A binder for this site, on a carbohydrate-binding protein from Gammaproteobacteria, has to satisfy a mixed surface of strands and loops. Aliphatic and aromatic side chains need cover, while nearby aspartates, histidines and backbone groups need polar partners if they give up their water. The starting design is a helical miniprotein of 76 residues that meets this surface with its first two helices.

Target sequence: MSVLLGAIELPGDLRWADEFAWGPVASQVEVACNGALWVEESAQLAGRPITLESGTDAYGHWAVVSRQTVEALWTLASAPLAAPLVLVLEDGRTFNVRFRHGDGAALEATPIVHIAPHVAGDLYHITIRLLQV

Starting binder: SMTLEQKRILNEIILQMVEIGRKVRKSDNEEAKRIHREVFSKELEIVRNVSKRPYTREEPEYLLEKIRIVKELLAQ

Co-folded model of the target and the binder:
């Protein structure tokens, strides 16, 4: 099974690094002047980070992508105010996403065997930072 | 220090090791799983850590032979 980000097919063993690092409930707790505890909570409806990365063999996942794929990702990530994309994970879960800027690069790609000239088949490790919208 | 032909060979080795890893996770072939664990897992950890230096192997023949063996085991 593969991962789809818009029209781009990615390895299905990309790791969702921050799947459970996000708080789906906003909570505020205060102590009132009389010592009573006051709790306010609400569901967070958007803003979930989805960071996909090349995994390690320790998790039984290993993902590499071609330079051609990296260039396609770069093109998508470089369009300000682009419409959201559809992300389909290998297990079928589907999200509307944008590239996440501001807390690191939206796309990081590190070449594995890096010697000029660079060709479409060169392999990279990647990190893709997305945001659920 | 690496030629374009050596780069092509190493890229192919990396792709084959990745594909084998995906297949052995789904396979019940214990010898293929053993070779993956003892050879390819170690090599893929080296590949993962290339951010400081490019991945290189002066003598890739060992890996090519292990790839050949595992592919035959998985084709059974």
């Amino acid at each position: 099974m593969s991962v789809l980000l818009g029209a781009i097919e990615l390895p299905g063993d990309l790791r969702w690094a921050d799947e459970f690092a996000w708080g789906p409930v906003a909570s505020q707790v205060e102590v009132a002047c009389n010592g009573a505890l006051w709790v306010e909570e609400s569901a967070q409806l958007a803003g979930r980070p989805i960071t996909l990365e090349s995994g390690t063999d320790a998790y039984g996942h290993w993902a590499v992508v071609s330079r051609q794929t990296v260039e396609a990702l770069w093109t998508l990530a470089s369009a300000p105010l682009a419409a959201p994309l559809v992300l389909v994970l290998e297990d079928g879960r589907t999200f509307n996403v944008r590239f996440r800027h501001g807390d690191g690069a939206a796309l990081e790609a590190t070449p594995i065997v890096h010697i000029a000239p660079h060709v479409a088949g060169d392999l990279y490790h990647i990190t893709i930072r997305l945001l659920q919208v | 220090s690496m030629t374009l032909e050596q780069k092509r060979i190493l890229n192919e080795i990396i792709l084959q090791m990745v594909e084998i890893g995906r297949k052995v996770r789904k396979s019940d072939n214990e010898e293929a799983k053993r070779i993956h664990r003892e050879v390819f897992s170690k090599e893929l950890e080296i590949v993962r850590n290339v951010s400081k230096r490019p991945y290189t192997r002066e003598e890739p023949e060992y890996l090519l032979e292990k790839i050949r063996i595992v592919k035959e085991l998985l084709a059974q």

All structures here are computed, and every verdict on binding comes from calculation, not experiment. Each candidate is compared with its parent, the best design up to that point. Mutations are always in the binder, and target residues are labelled as such.

## Candidate 1: L4M, K7F, E45Y

On helix 1, L4 rests on target P117. K7 lies against target V113, hydrogen-bonds to the backbone of I115 and P117, and forms a salt bridge with D122. E45, on helix 2, grazes target T56. The predicted effect is negative, and the binder has no reliable placement. Phenylalanine cannot make lysine's polar bonds, a plausible cause, though three changes share the result.

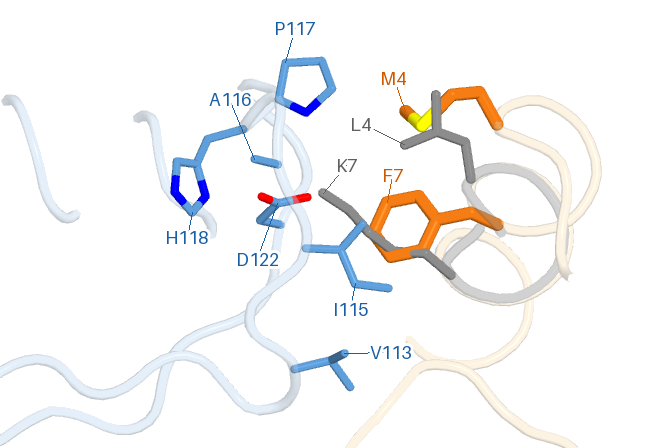
K7F and L4M near target I115, P117 and D122, with old side chains gray, new ones orange and target residues blue. Dashes in these pictures mark polar contacts in a single prediction; the text goes by what most predictions agree on, which may be fewer bonds.

## Candidate 2: I14K, R25Y, Y55F

I14 sits against target I112 and L123, and R25 against target H61. The loop residue Y55 contacts target I112 and shares a backbone hydrogen bond with it. This set is expected to hurt, and yields no trustworthy complex. Putting lysine's charge between two aliphatic side chains may be the main cost.

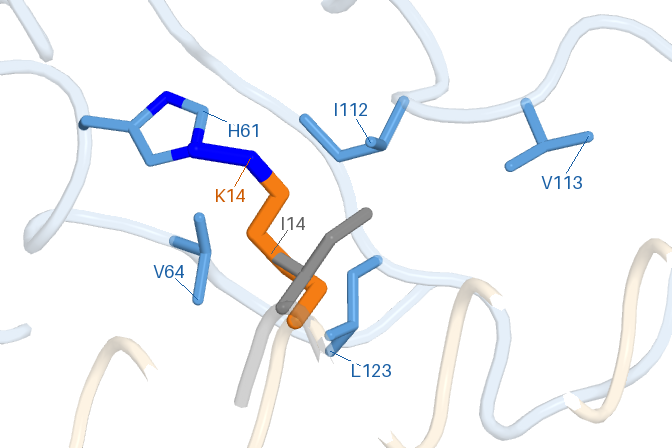
I14K with target I112 and L123.

## Candidate 3: K7V, R25N, V47Y

K7 bonds to the target loop around P117, and R25 touches target H61. V47, on helix 2, contacts target I112 and hydrogen-bonds through backbone to H125. The predicted effect is negative, with the binder's position unresolved. Valine lacks lysine's reach and charge, and tyrosine may be too bulky at 47.

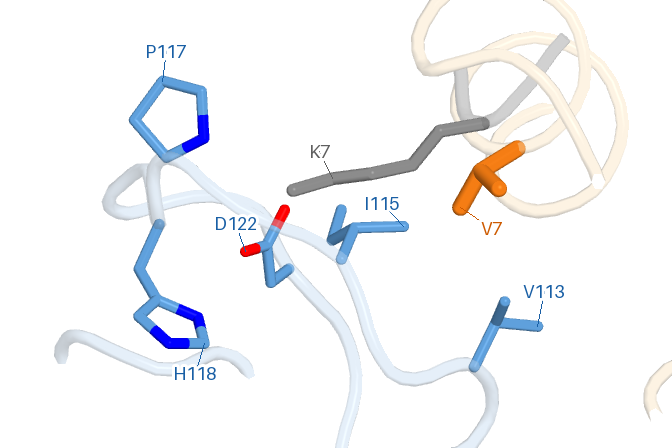
K7V with target I115, P117 and D122.

## Candidate 4: V18S, G21A

V18 leans on target W62, while G21, a turn further along helix 1, has no lasting contact. The pair is expected to help, and becomes the parent. S18 hydrogen-bonds to the backbone of target W62, and A21 brushes the same residue. Binder K26 gains a salt bridge to target E90, though N11 loses its packing on target L123. The new hydrogen bond and alanine's greater helix preference could both contribute.

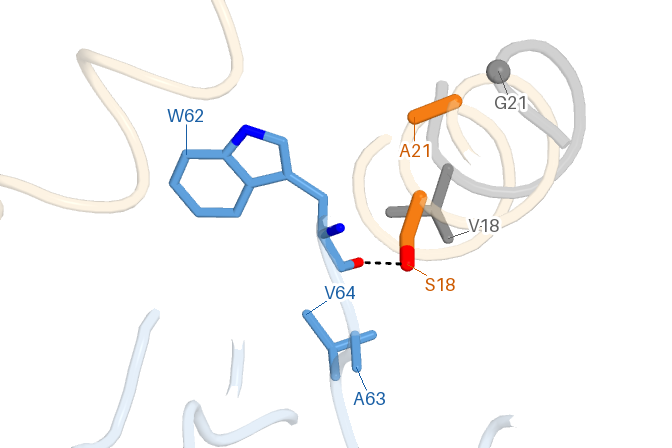
V18S and G21A beside target W62, A63 and V64.

## Candidate 5: L15I, L44F, R48E

L15 grazes target V64 and L123. On helix 2, L44 and R48 both lie against target W62, and R48 also meets H125. The mutations are expected to hurt. The binder shifts, with I15 on target L123, F44 across T56, W62 and H125, and E48 hydrogen-bonded to H125. Binder R25 loses its bond to the target G60 backbone, so local gains may come at the expense of the overall fit.

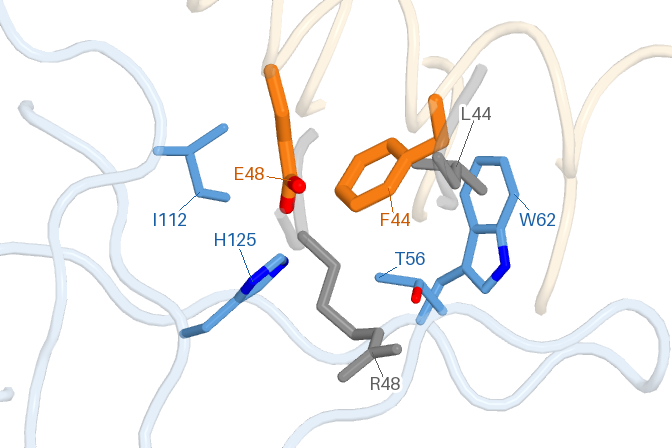
R48E and L44F near target T56, W62 and H125, with the old binder laid onto the new pose.

## Candidate 6: M2L, L4E

At the start of helix 1, M2 covers target V113 and I115, and L4 covers P117. The predicted effect is negative. The binder moves, L2 has no stable partner, and E4 only skims target P117. This end of the helix probably benefits from nonpolar cover of the loop.

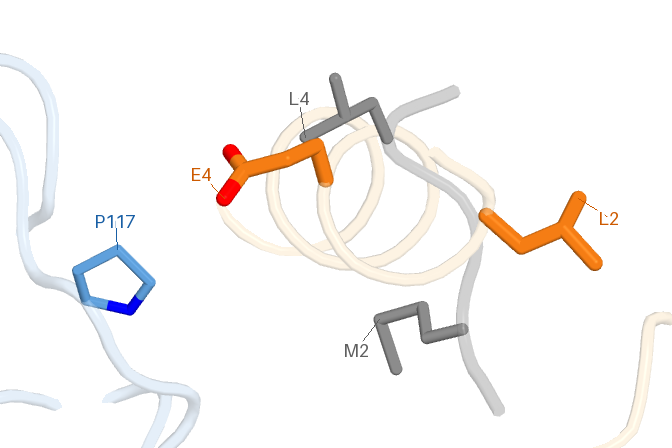
M2L and L4E near target P117, with the old binder laid onto the new pose.

## Candidate 7: S18G, R25I

S18 hydrogen-bonds to the target backbone at W62, and R25 does so at G60. Replacing them is expected to hurt. G18 scarcely reaches target W62, while I25 rests on Y59 and G60. Neither side chain can make a hydrogen bond, and glycine may also loosen the helix.

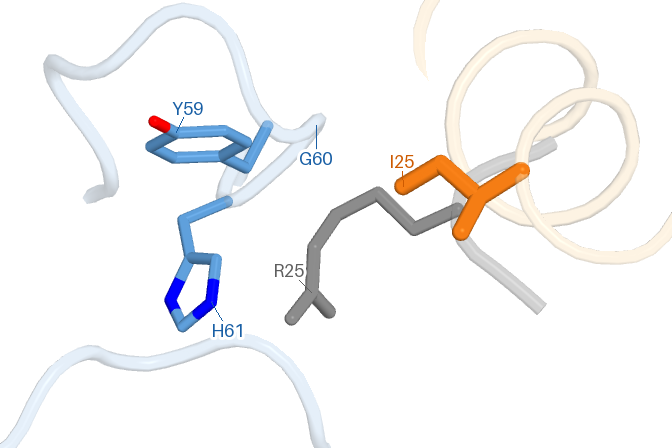
R25I beside target Y59, G60 and H61.

## Candidate 8: N11S, L44F

N11 lightly touches target V113, G121, D122 and L123, and L44 rests on target W62. Here the predicted effect is negative. S11 contacts target L123 and F44 stays on W62, while binder P54 and Y55 lose packing on target I115 and V113. These contacts offer no clear explanation.

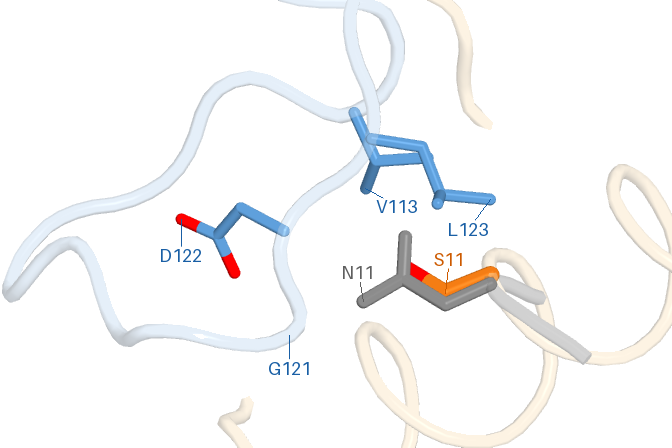
N11S among target V113, G121, D122 and L123.

## Candidate 9: L10F, L44Y

L10 just reaches target V113, and L44 lies on target W62. The predicted effect is neutral, so the parent stays. F10 remains marginal, while Y44 keeps target W62 and adds a hydrogen bond to H125. Losses elsewhere, including binder V47's contact with target I112, may cancel that gain.

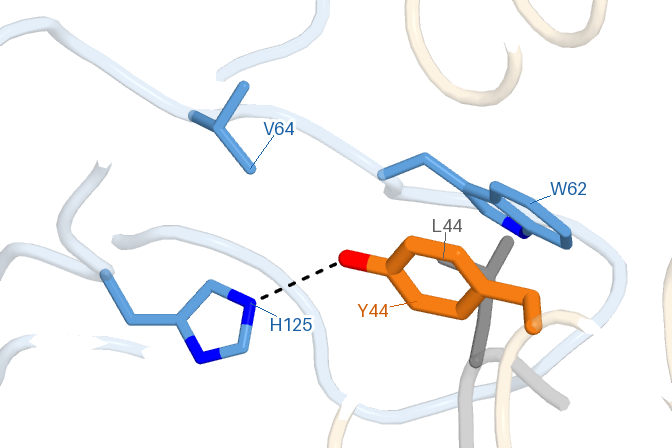
L44Y with target W62, V64 and H125.

## Candidate 10: M2Q, K7D, P54N

M2 and the loop residue P54 both contact target I115, and K7 pairs with target D122. The combination is expected to hurt badly, and no dependable binding mode emerges. Aspartate probably repels target D122 and cannot donate the hydrogen bonds lysine gave the backbone. The other two mutations also reduce nonpolar cover.

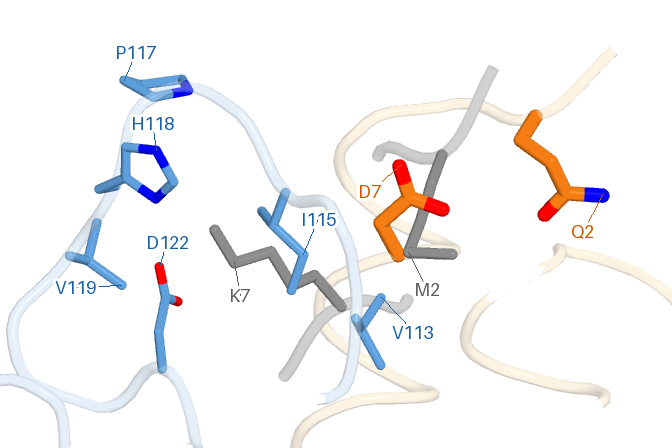
K7D and M2Q near target V113, I115, P117 and D122.

## Candidate 11: T3Y, H36S, L74A

T3 and L74, on helices 1 and 3, have no lasting target contact. H36, on helix 2, hydrogen-bonds to target D57. The predicted effect is strongly positive, and all three mutations are carried forward.

The binder settles into a shifted pose. Y3 covers target I115 as M2 lets go, S36 hydrogen-bonds to the target Y59 backbone, and A74 stays out of the interface. K7 adds packing against target I115 and D122, while S18 loses its backbone bond to target W62. The aromatic ring and smaller serine may allow a better fit, but no single mutation can be credited.

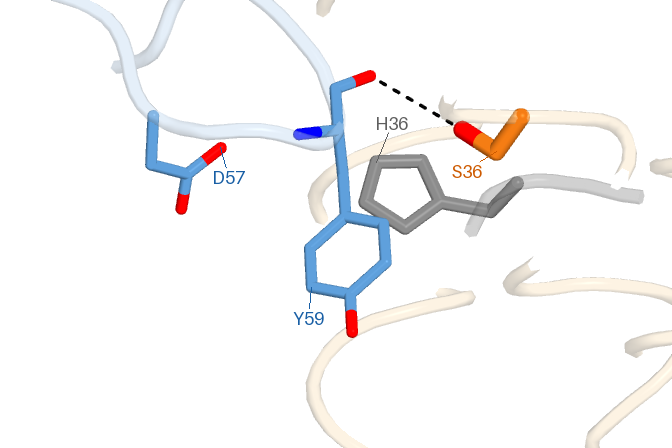
H36S with target D57 and Y59.

## Candidate 12: Y3E, K7Q, I14M

Y3 covers target I115, K7 retains its bonds to the target loop, and I14 contacts target H61, I112 and L123. These changes are expected to hurt severely, leaving no credible docked arrangement. Glutamine can donate hydrogen bonds but cannot form a salt bridge, and glutamate is a poor cover for isoleucine. Either could contribute, as could the methionine.

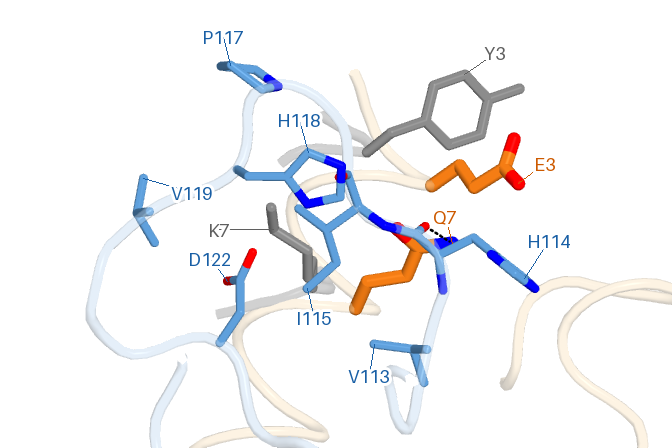
K7Q and Y3E near target I115, P117 and D122.

## Candidate 13: K7R, L44S, S51I

K7 is bonded to target I115, P117 and D122. On helix 2, L44 now only grazes target H61, and S51 skims target H114 and I115. The predicted effect is negative. R7 keeps the backbone bonds and salt bridge but loses packing on target V113 and D122. S44 loses contact and I51 remains peripheral. Binder L4 leaves target P117 and N11 loses its bond to the L123 backbone, suggesting that arginine's broader tip may disturb its neighbours.

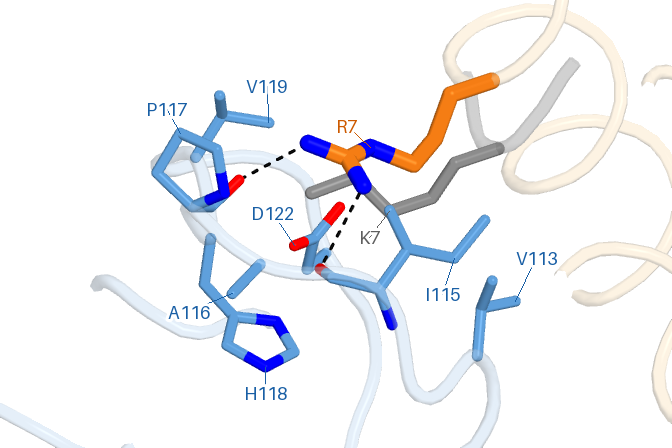
K7R with target V113, I115, P117 and D122.

## Candidate 14: I14M, K33R

I14 touches target H61, I112 and L123, while K33, on helix 2, lies along target Y59. Conservative as they look, the mutations are expected to hurt greatly. M14 trades target L123 for W62, and R33 has no stable contact. Binder L4 and L15 also leave target P117 and L123. Branched isoleucine may fit here better than flexible methionine, although the lost contact at 33 could matter too.

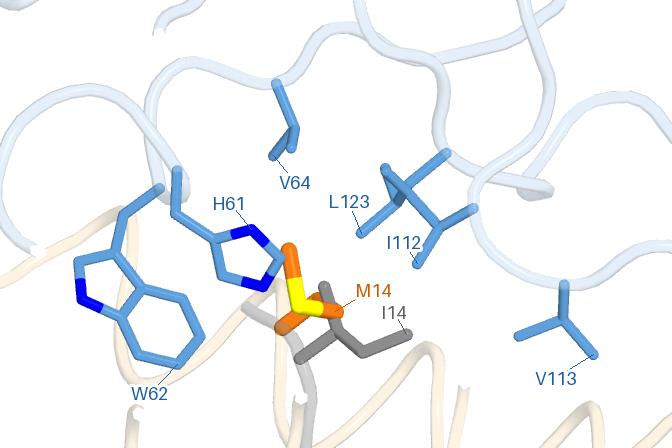
I14M among target H61, W62, I112 and L123.

## Candidate 15: Q16L, M17N

On helix 1, Q16 has no lasting target contact and M17 skims target Y59. The predicted effect is positive, and this becomes the parent. N17 hydrogen-bonds to the target Y59 backbone, while L16 stays clear of the target. Binder R25 and S36 gain packing on target D57 and Y59 respectively. A short amide probably suits this backbone better than methionine, though leucine may help by stabilizing the helix.

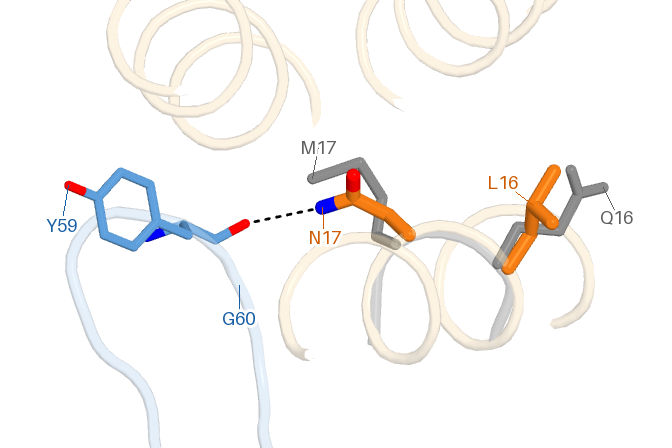
M17N and Q16L near target Y59 and G60.

## Candidate 16: S18H, V47Y

S18 now sits against target H61, and V47 against target V113. The predicted effect is strongly negative, with no well-defined complex. Both mutations put a ring where a small side chain already meets the target, so crowding is a likely cause.

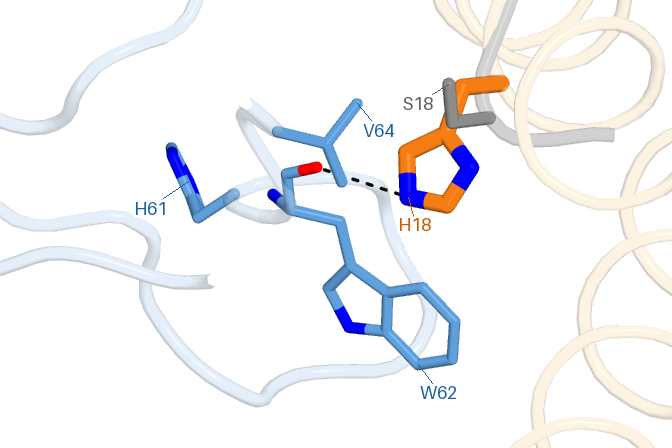
S18H near target H61, W62 and V64.

## Candidate 17: R22K, F40L

R22 forms a salt bridge with target D13. F40, on helix 2, spans target T56, A58, Y59, G60 and H61. The pair is expected to make no real difference, and the parent is kept. K22 only brushes target D13, while L40 holds all of phenylalanine's partners except H61. The salt bridge thus looks dispensable, and an aliphatic side chain seems adequate at 40.

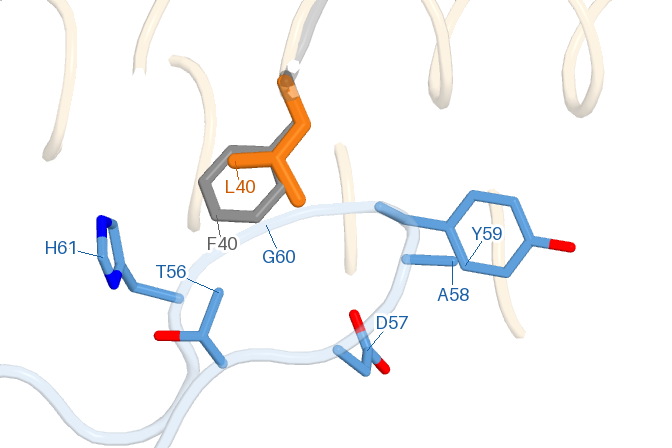
F40L against target T56, A58, Y59, G60 and H61.

## Candidate 18: N11D, V24L, S36A

N11 lies against target D122 and L123 and hydrogen-bonds to the L123 backbone. V24 and S36 both touch target Y59. This candidate is expected to hurt. D11 loses the hydrogen bond and brings a negative charge close to target D122, the likeliest penalty. L24 keeps target Y59, but A36 only grazes it.

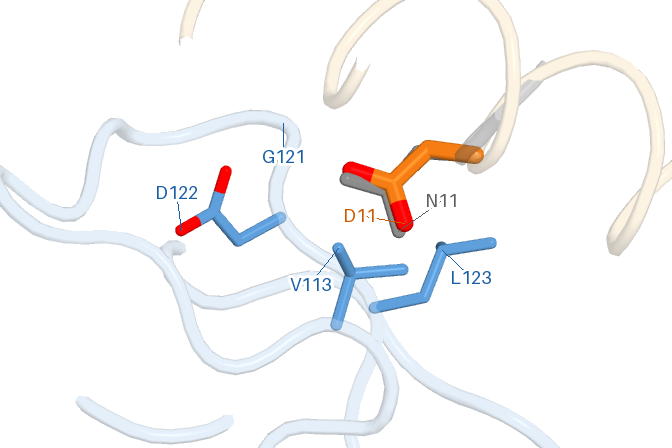
N11D with target G121, D122 and L123.

## Candidate 19: K7R, E43D, V47Y

K7 holds the target loop at I115, P117 and D122. On helix 2, E43 skims target H61 and V47 contacts target V113. The predicted effect is sharply negative. R7 keeps the salt bridge but loses the bond to the target I115 backbone, and D43 loses contact. Y47 reaches target I115 and hydrogen-bonds to D122, while binder Y3 and L4 come off target I115 and P117. The larger side chains may be displacing the start of helix 1.

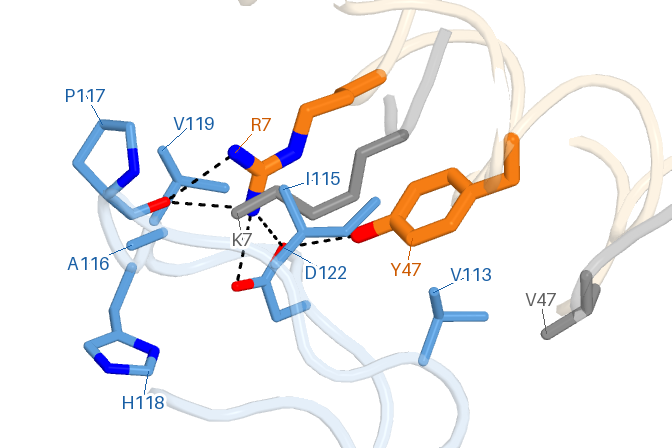
K7R and V47Y near target V113, I115, P117 and D122.

## The resulting design

Candidate 15 is the best design overall, carrying T3Y, Q16L, M17N, V18S, G21A, H36S and L74A. Its interface is modelled with confidence, and its predicted binding is far better than that of the start.

Final binder: SMYLEQKRILNEIILLNSEIARKVRKSDNEEAKRISREVFSKELEIVRNVSKRPYTREEPEYLLEKIRIVKELAAQ

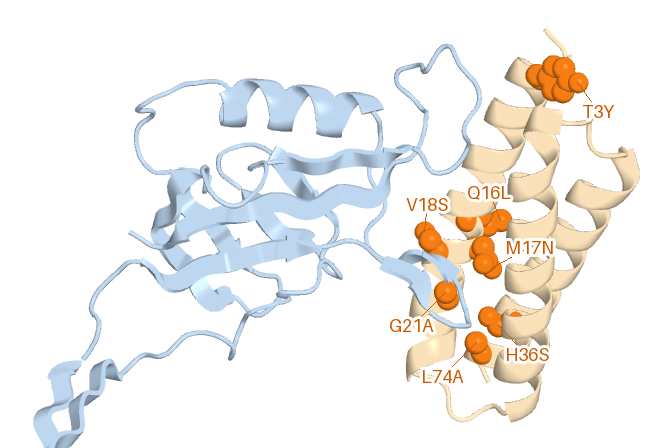
The whole final complex, with the target pale blue, the binder pale orange and side chains that differ from the start as orange spheres.

## What this target wants

The predictions favor a binder that holds two patches, although mutations came in groups and individual roles are inferred. At the target's I112–L123 stretch, they favor lysine at binder position 7, bonded to both D122 and the backbone. Every candidate that replaces it fares worse, even with arginine. Around it belong aromatic or nonpolar cover at 3 and 4, a neutral amide at 11, isoleucine at 14, and compact valines at 47 and 50.

At the target's T56–H61 stretch, the predictions favor small residues at binder positions 18, 21 and 36, asparagine at 17, and a hydrophobic side chain at 40. V24, K33 and R37 help surround target Y59, while R25 pairs with target D57 and the G60 backbone.

The predictions disfavor acidic residues facing target D122, lysine or methionine at binder position 14, and tyrosine at 47. An added contact tends to be a poor trade when it comes with helix 1 losing its hold on the target loop.